# Refining an antibody Fv against a putative steroid delta-isomerase

The target is a putative steroid delta-isomerase from Nitrospira, or possibly one domain of it. The site combines a helix bearing both charged and hydrophobic side chains, a proline-containing loop with accessible backbone groups, and a hydrophobic stretch near the C-terminus.

Target sequence: MTSENIPTVVAGYFTAIGEKDPDAWVACFAEQGTSYEPGAPAPLRGHVVLRQFLVEVLGAFEKIAMTQDHVFQSGNRVAVKFTGRGTGKNGRQVLFEGIDVFEINQAGKIQTMWGYWNPAALMAQLQA

Starting Fv: VH: QVQLVQSGAEVKKPGASVKVSCKASGYDFTAATIHWVRQAPGQGLEWMGRIIPDNGETKYAPRLQDRVTMTRDTSTSTVYMELSSLRSEDTAVYYCARGMLFFGGSYAYWGQGTTVTVSS VL: DVVMTQSPLSLPVTLGQPASISCKSSQSVLNDYGHTFLNWFQQRPGQSPRRLIYEVSNHDSGVPDRFSGSGSGTDFTLKISRVEAEDVGVYYCMQALQDPPTFGQGTRLEIK

Modelled complex:
């Protein structure tokens, strides 16, 4: 049921994270797509900075798996409650969760994403 | 235990080129950027450019873009900065520094510096 | 580019006395999440820059408590509560919000 309610591009977004595939991840975004990430200094506009952001996040993980716990869609907007689980490069088990909100354009690409998660809490698990 | 180790001092004549290396260790080389910053004697810090080691993409300071080239070798975790058509005003200490988009990580680690002297 | 302006550029201080360095940015360095990307660096004679403070007021590892950072908006301050001999050097502020990051001109701290 929940997987049938999730747009293909949004499912691909989370799959790419779990597969540690930054090229597949940025391909989910429009070419000038924007992501608002709480861990970044400024909005991430375009594939170059989007890719680098994910590469930096993934660089802290040995393994990562993303679960979409709840999905809500209204028109071209999708909200996803997610859980991330993994093993950090420090050998520690990591658990984090948050909400990502997506705006999908007419070509079926992510035009805008707003992330709601706690980067300090995640980094504390990865740095110890 | 993040370390950036640079190549040794260089003395060059005007018109020559110099290539400085920066070898990274202690982290996933492709998971951060490398910036180059230089400092002429008695002067402040001047940003020269940066390279994204994962895909090799670069951005250069406009004043230098005609003369600077940055490259990387992921197999040796090393970034190179090459400056051509050297002038006496290029005499400086050249630093590499690790950049990150995540807050709290930008420029926390610097190389030891490479002195480049341009004289006739 | 964001212009960072420091004052004073030269700061002679008597040992044991406080020191204060001002840094002003040409525009806000605050992101949409309320984080301010203003860092401070110390460069001792003959050495690489060392980051002291990130995001206005957070100490890097090993930075003595006598150093403190403060400020908001476009106005920032680095304070040394009691200057010690090893504090001699040049201090730089840097904004890390916009690409490229940019540095202030530097403040040379010397012991009188």
């Amino acid at each position: 049921m929940t997987s049938e309610n999730i747009p293909t591009v949004v499912a691909g977004y989370f799959t790419a994270i779990g597969e540690k595939d930054p090229d597949a991840w940025v391909a989910c975004f429009a070419e000038q797509g924007t992501s608002y990430e709480p861990g970044a200094p400024a909005p991430l506009r375009g594939h170059v900075v989007l890719r680098q952001f994910l590469v930096e996040v993934l660089g802290a993980f040995e393994k990562i798996a993303m679960t979409q716990d709840h999905v809500f869609q209204s028109g071209n907007r999708v909200a996803v409650k997610f859980t991330g689980r993994g093993t950090g490069k420090n050998g520690r088990q990591v658990l984090f969760e948050g909400i990502d909100v997506f705006e999908i354009n007419q070509a079926g690409k992510i035009q805008t994403m707003w992330g709601y998660w706690n980067p300090a809490a995640l980094m504390a698990q990865l740095q110890a | 235990q993040v370390q950036l180790v640079q190549s040794g001092a260089e003395v060059k004549k005007p018109g020559a080129s110099v290539k400085v290396s920066c070898k990274a260790s202690g982290y996933d080389f492709t998971a951060a950027t490398i910036h180059w910053v230089r400092q002429a004697p008695g002067q402040g810090l001047e940003w020269m450019g940066r390279i994204i080691p994962d895909n090799g993409e670069t951005k250069y300071a406009p004043r230098l873009q005609d003369r600077v080239t940055m490259t990387r070798d992921t197999s040796t975790s090393t970034v190179y900065m090459e400056l051509s058509s050297l002038r006496s005003e290029d005499t400086a200490v050249y630093y590499c520094a690790r950049g990150m988009l995540f807050f709290g990580g930008s420029y926390a680690y610097w190389g030891q510096g490479t002195t480049v002297t341009v004289s006739s | 580019d964001v212009v960072m302006t420091q004052s004073p550029l030269s700061l002679p201080v008597t040992l044991g006395q406080p020191a204060s360095i001002s840094c002003k940015s040409s525009q806000s360095v605050l992101n949409d999440y309320g984080h301010t990307f203003l860092n401070w660096f110390q460069q001792r004679p003959g050495q690489s820059p060392r980051r002291l403070i990130y995001e206005v007021s957070n100490h890097d590892s090993g930075v003595p408590d006598r150093f403190s950072g403060s400020g908001s908006g476009t106005d920032f301050t680095l304070k040394i509560s009691r200057v010690e001999a090893e504090d001699v050097g040049v201090y730089y502020c840097m904004q890390a919000l916009q690409d490229p990051p940019t540095f202030g001109q530097g403040t040379r701290l010397e012991i009188k």

Residues are numbered sequentially along each chain, not by an antibody convention. All structures and binding effects here, however plausible, are computed rather than measured.

At the outset, VH lies against the target helix around V48 to V57, and its CDR-H3 also reaches target G39, W117, P119 and M123. VL covers target Y36 to P41. Each mutant is built on the best design so far, the incumbent, and only mutations that improve on it are carried forward.

## 1. VH T33L + VL F37S

VH T33 rests against target Q52 on the helix, and VL F37 against target P41 in the loop. The mutant's predicted grip on the target loosens sharply.

No reliable complex emerges, so the new contacts are unknown. Serine cannot offer proline the flat face of an aromatic ring, and leucine may crowd the helix; either could be responsible.

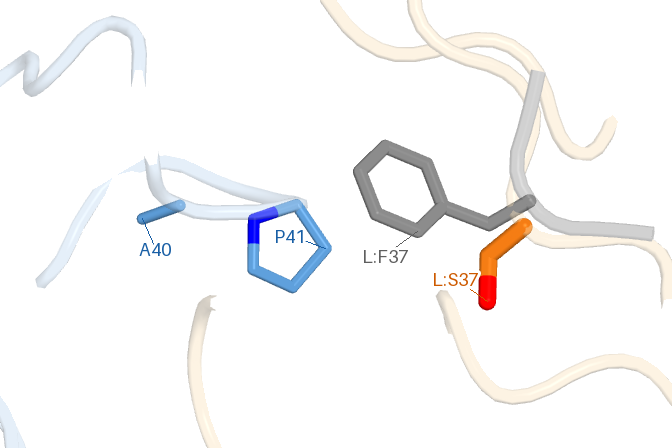
VL F37S is overlaid on the earlier pose near target A40 and P41, with the old side chain gray, the new one orange and target residues blue. Throughout, dashed lines are the polar contacts of just the one model drawn; the discussion ignores those that don't recur across predictions.

## 2. VH F102T + VL F37M

VH F102, in CDR-H3, nestles among target F53, E56, V57, W117 and M123, while VL F37 covers target P41. The mutant is predicted to bind far less strongly.

Its placement on the target is uncertain. Small, polar threonine is probably a poor filling for a largely hydrophobic pocket, although losing the VL ring may also contribute.

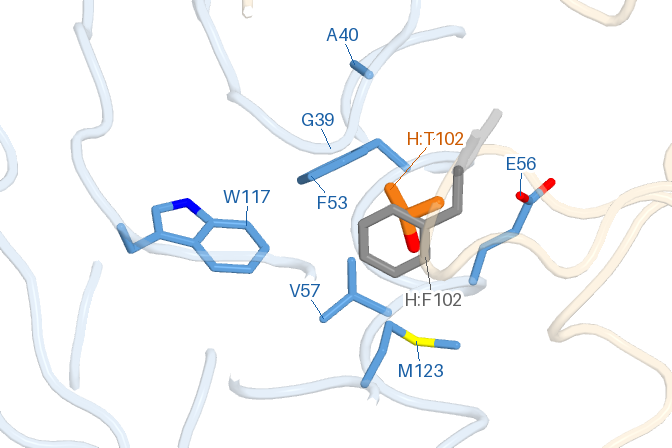
VH F102T is shown with target F53, E56, V57, W117 and M123.

## 3. VH D54Y + VH L101G

VH D54, in CDR-H2, forms a salt bridge with target R51. VH L101 lies against target Q52 and F53, and its backbone hydrogen-bonds to target E56. Computed scoring places the mutant far below the incumbent.

The modelling settles on no dependable arrangement. Tyrosine removes a complementary charge, while glycine removes a hydrophobic side chain and makes CDR-H3 more flexible, so both are plausible causes.

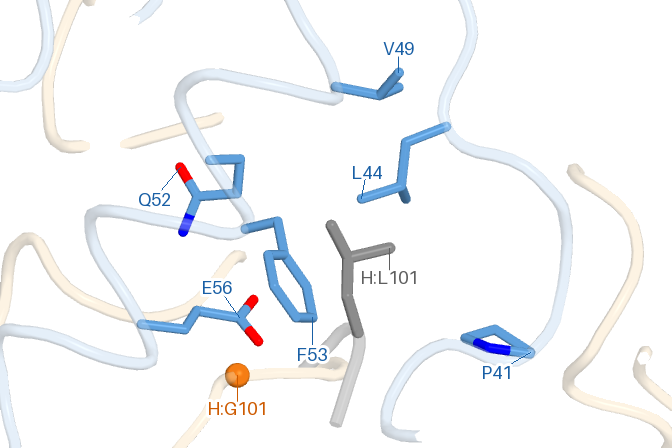
VH L101G is overlaid on the earlier pose beside target V49, Q52, F53 and E56.

## 4. VH F102M + VL N31Y

VH F102 occupies the hydrophobic pocket, and VL N31, in CDR-L1, hydrogen-bonds to the backbone of target A40. On the prediction alone, this mutant may well bind less tightly than the incumbent.

Again the binding geometry is unresolved. Methionine is hydrophobic but lacks a rigid ring, and tyrosine is probably too long to reproduce the asparagine's bond.

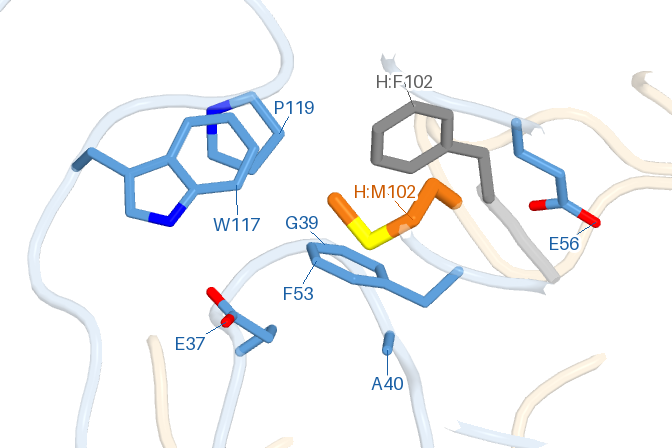
VH F102M appears with target G39, F53, E56, W117 and P119.

## 5. VH N55T + VH F103L

VH N55 has no lasting contact with the target. VH F103 leans on target G39 and P119 and shares a backbone hydrogen bond with that glycine. The sequence containing both mutations is predicted to bind more tightly and becomes the incumbent.

VH T55 grazes target R51. VH L103 keeps the backbone bond and the proline contact, and neighbouring VH F102 now reaches target P119 too. The smaller leucine may let CDR-H3 settle more closely, but its effect cannot be separated from the threonine's.

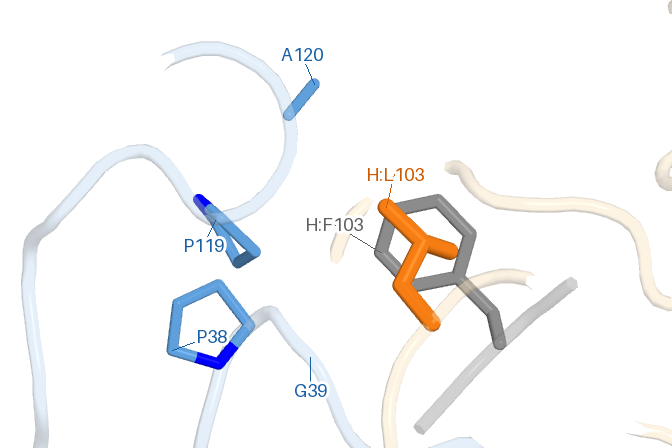
VH F103L is shown beside target P38, G39, P119 and A120.

## 6. VH A31S + VH A108D

VH A31, in CDR-H1, touches target V55, whereas VH A108, in CDR-H3, makes no persistent contact. The modelled grip neither tightens nor loosens appreciably, so the incumbent stays.

VH S31 still touches the valine, and VH D108 finds no partner. Elsewhere, VH D28 gains a salt bridge with target K89 while VH I52 loses its packing against target Q52, changes that may offset each other.

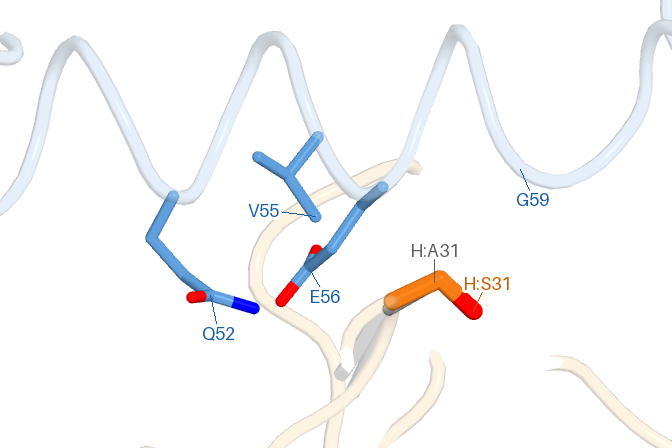
VH A31S is shown with target Q52, V55, E56 and G59.

## 7. VH M100Y + VH L103M + VL N31F

VH M100 lies against target E56, and VH L103 engages target G39 and P119. VL N31 bonds to the backbone of target A40 and touches target P41. By prediction, the mutant probably binds less strongly.

VH Y100 keeps its contact, and VH M103 keeps the backbone bond but leaves target P119. VL F31 meets target P41 and A42, yet its side chain cannot hydrogen-bond, and VL Y33 loses its bonds to the backbone of target Y36 and G115. Together with mutant 4, this suggests that a ring suits VL position 31 poorly, though neither tests it alone.

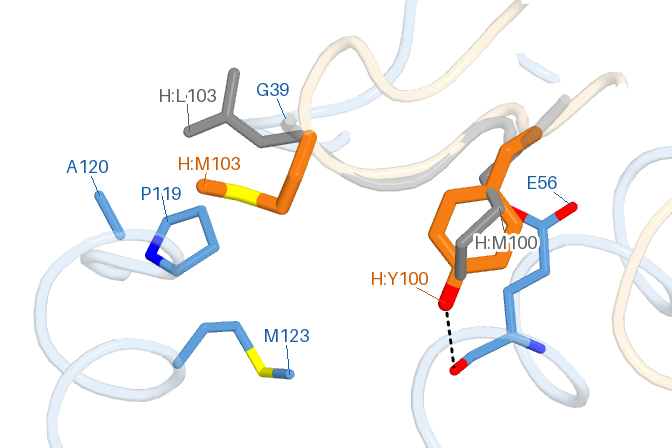
VH L103M and VH M100Y appear with target G39, E56, P119 and M123.

## 8. VH T33S + VH E57I

Both residues face the helix, VH T33 at target Q52 and VH E57 at target V48. The calculation places this mutant below the incumbent.

VH S33 only brushes target Q52 and E56, while VH I57 retains the valine contact. Threonine may be the best-fitting size, with serine too small and the earlier leucine too large, although the lost glutamate charge could also matter.

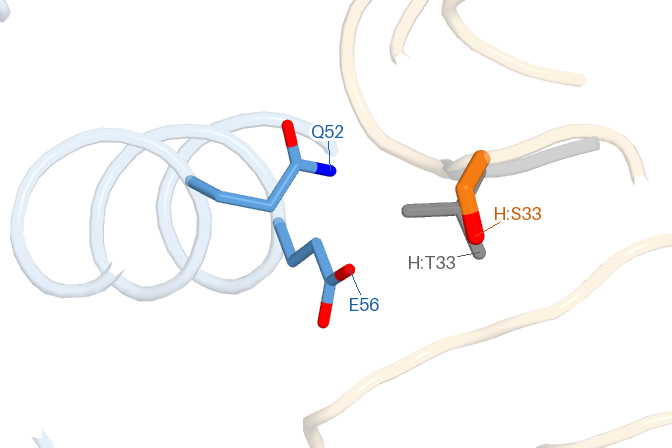
VH T33S is shown beside target Q52 and E56.

## 9. VH A32I + VH L101V

VH A32 lightly touches target Q52 and E56, and VH L101 presses against target Q52, F53 and E56. As modelled, the mutant may well bind far less tightly than the incumbent.

VH I32 remains marginal. VH V101 keeps its packing and backbone bond with target E56 but no longer reaches target Q52 or F53; a new backbone bond from VH A31 to target Q52 does not compensate. Like the earlier glycine, valine is probably too short, though extra bulk at VH position 32 may share the blame.

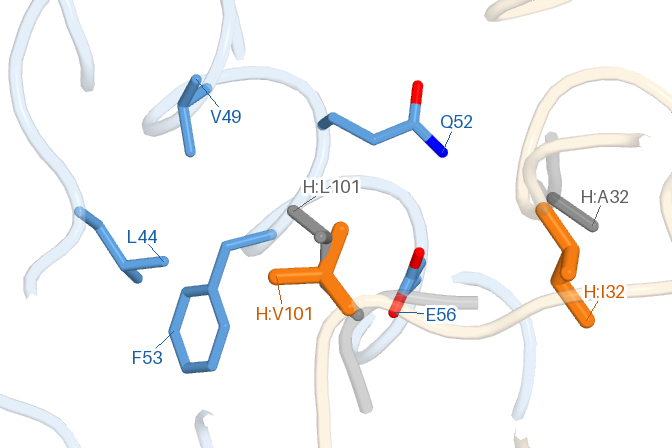
VH L101V and VH A32I appear with target V49, Q52, F53 and E56.

## 10. VH G99D + VH M100Y

VH G99, at the start of CDR-H3, has no steady partner, and VH M100 rests on target E56. The sequence containing these mutations is expected to bind more loosely.

VH Y100 preserves that contact, VH D99 just reaches the same glutamate, and VH F102 loses target P119. Repulsion between the two carboxylates, or the loss of glycine's flexibility, may shift the loop. The tyrosine, also present in mutant 7, remains a suspect.

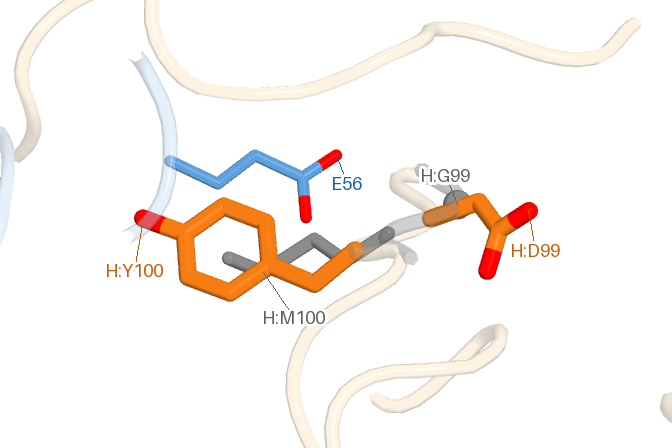
VH M100Y and VH G99D are shown with target E56.

## 11. VH I52H + VH L103Q

VH I52, in CDR-H2, sits against target Q52, while VH L103 bonds to target G39 and touches target P119. The predicted grip is about the same, and the incumbent is retained.

VH H52 skims target V48 and Q52, and VH Q103 exchanges the leucine's contacts for target M123. VH E57 loses target V48, but VL H35 gains target P38 and VL F37 gains target A40. The backbone bond thus seems dispensable when other contacts compensate.

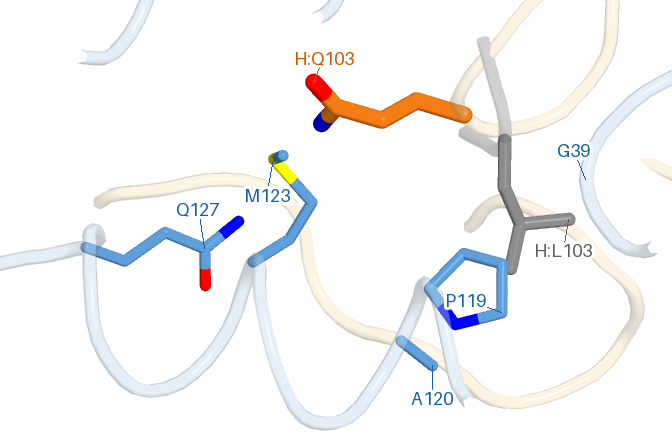
VH L103Q appears with target G39, P119, A120, M123 and Q127.

## 12. VH T30I + VH A31S + VL L97F

VH T30 grazes target Q52 and V55, VH A31 contacts that valine, and VL L97, in CDR-L3, lies on target P41. The mutant is predicted to bind more strongly, and all three mutations pass into the new incumbent.

VL F97 spans target P41 and A42 and forms a backbone-to-backbone hydrogen bond with the latter. VH I30 and VH S31 touch the helix only lightly. VH L101 loses its packing with target E56, while the salt bridge from VH D28 to target K89 reappears, as in mutant 6. VH A31S brought no net gain in that pairing, so broader coverage of the loop is an attractive explanation, though unproven.

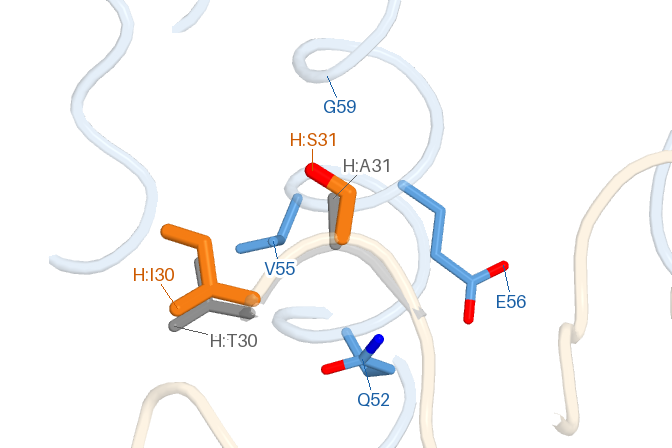
VH A31S and VH T30I are shown with target Q52, V55, E56 and G59.

## 13. VH F102H + VL F37Y + VL A96W

VH F102 now contacts target G39, F53, V57, W117, P119 and M123. VL F37 rests on target P41, which VL A96 scarcely reaches. Computed scoring puts the mutant below the incumbent.

VH H102 keeps its backbone bond to target E56 but moves to target L44, V49, Q52 and F53, and its CDR-H3 neighbours lose contacts. VL Y37 adds hydrogen bonds to the backbone of target G39 and A40, while VL W96 stays peripheral. The more polar histidine's withdrawal from the pocket probably outweighs the new bonds.

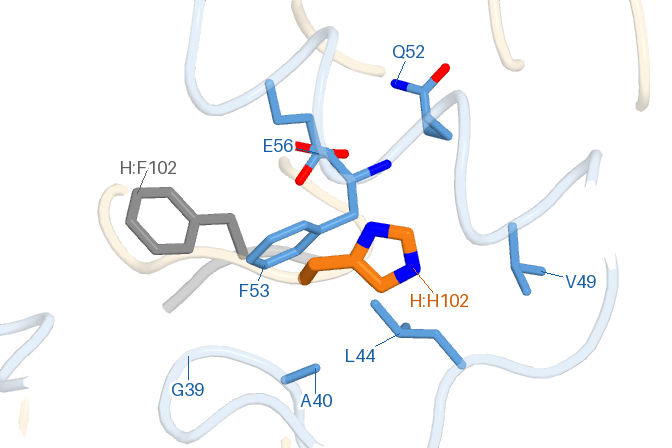
VH F102H appears with target L44, V49, Q52, F53 and E56.

## 14. VH D54E + VH M100L + VH L103M

VH D54 pairs with target R51, VH M100 touches target E56, and VH L103 engages target G39, P119 and M123. Judged by prediction, the mutant may well bind less tightly than the incumbent.

VH E54 and VH L100 keep their partners, but VH M103 merely leans on target G39, without the backbone bond. Despite gains at VH S31 and VL N31, the contacts of VH D28 with target K89, VH T55 with target R51 and VH L101 with target V49 disappear. Even conservative mutations, combined, apparently disturb the wider fit.

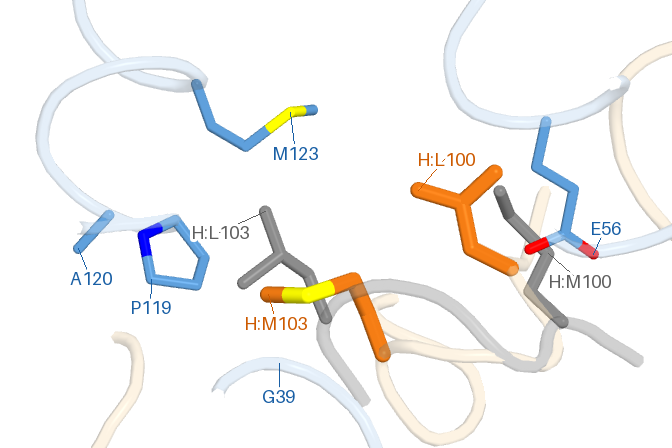
VH L103M and VH M100L are shown with target G39, E56, P119 and M123.

## 15. VH S31N + VH E57M + VL F37M

VH S31 skims the helix around target V55, VH E57 contacts target V48, and VL F37 covers target P41. The sequence containing these mutations is predicted to bind much more loosely.

No trustworthy structure is available to explain why. All three mutants that remove the ring at VL position 37 fare very poorly, which implicates it, although each carries other mutations.

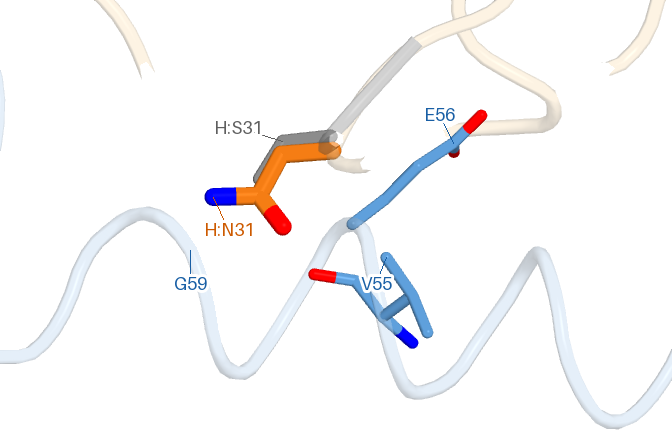
VH S31N appears beside target V55, E56 and G59.

## 16. VL D32I + VL Y33F

In CDR-L1, VL D32 lies against target Y36. VL Y33 contacts target Y36, E37, P38 and G115 and hydrogen-bonds to the backbone of target Y36 and G115. The predicted grip tightens, and the mutant becomes the incumbent.

VL I32 keeps the tyrosine contact. VL F33 gives up both hydrogen bonds and lies against target Y36, E37, P38 and Y116. Isoleucine may suit an aromatic neighbour better than a charged aspartate does, and the hydroxyl's bonds may have barely repaid the cost of shedding water. The two effects cannot be separated.

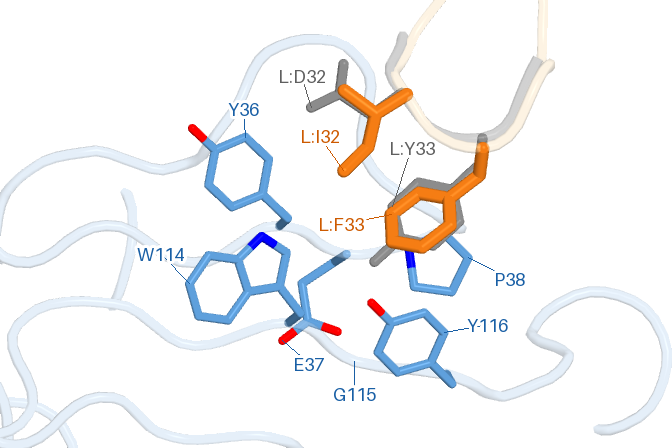
VL Y33F and VL D32I are shown with target Y36, E37, P38, G115 and Y116.

## The resulting design

Mutant 16 is the best overall, with a confidently modelled interface and far better predicted binding than the start. It carries VH T30I + A31S + N55T + F103L and VL D32I + Y33F + L97F.

Final Fv: VH: QVQLVQSGAEVKKPGASVKVSCKASGYDFISATIHWVRQAPGQGLEWMGRIIPDTGETKYAPRLQDRVTMTRDTSTSTVYMELSSLRSEDTAVYYCARGMLFLGGSYAYWGQGTTVTVSS VL: DVVMTQSPLSLPVTLGQPASISCKSSQSVLNIFGHTFLNWFQQRPGQSPRRLIYEVSNHDSGVPDRFSGSGSGTDFTLKISRVEAEDVGVYYCMQAFQDPPTFGQGTRLEIK

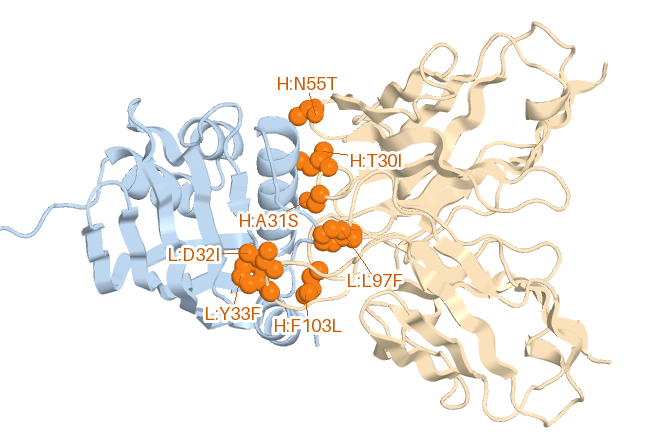
The whole final complex shows the target in pale blue and the binder in pale orange, with side chains that differ from the start as orange spheres.

## What this target wants from a binder

Because every mutant combines mutations, preferences at single positions are inferences. The predictions favor a hydrophobic CDR-H3: phenylalanine at VH 102 for the pocket lined by target F53, V57, W117, P119 and M123, leucine at VH 101 to reach the helix, and leucine at VH 103 on the rim, where glutamine also seems tolerable. Backbone hydrogen bonds to target E56 and G39 anchor this segment.

Along the helix, they favor threonine at VH 33 against target Q52, methionine at VH 100 against target E56, and aspartates at VH 54 and VH 28 opposite target R51 and nearby K89. Around target P41, they favor phenylalanines at VL 37 and VL 97, with a hydrogen-bonding asparagine at VL 31. Near target Y36, they prefer nonpolar side chains at VL 32 and VL 33.

The predictions disfavor shortening VH L101, replacing VH F102 with a polar or nonaromatic residue, removing the ring of VL F37, and placing an acid beside target E56. Extra hydrogen bonds appear to be a poor trade when they come with a loss of close hydrophobic packing.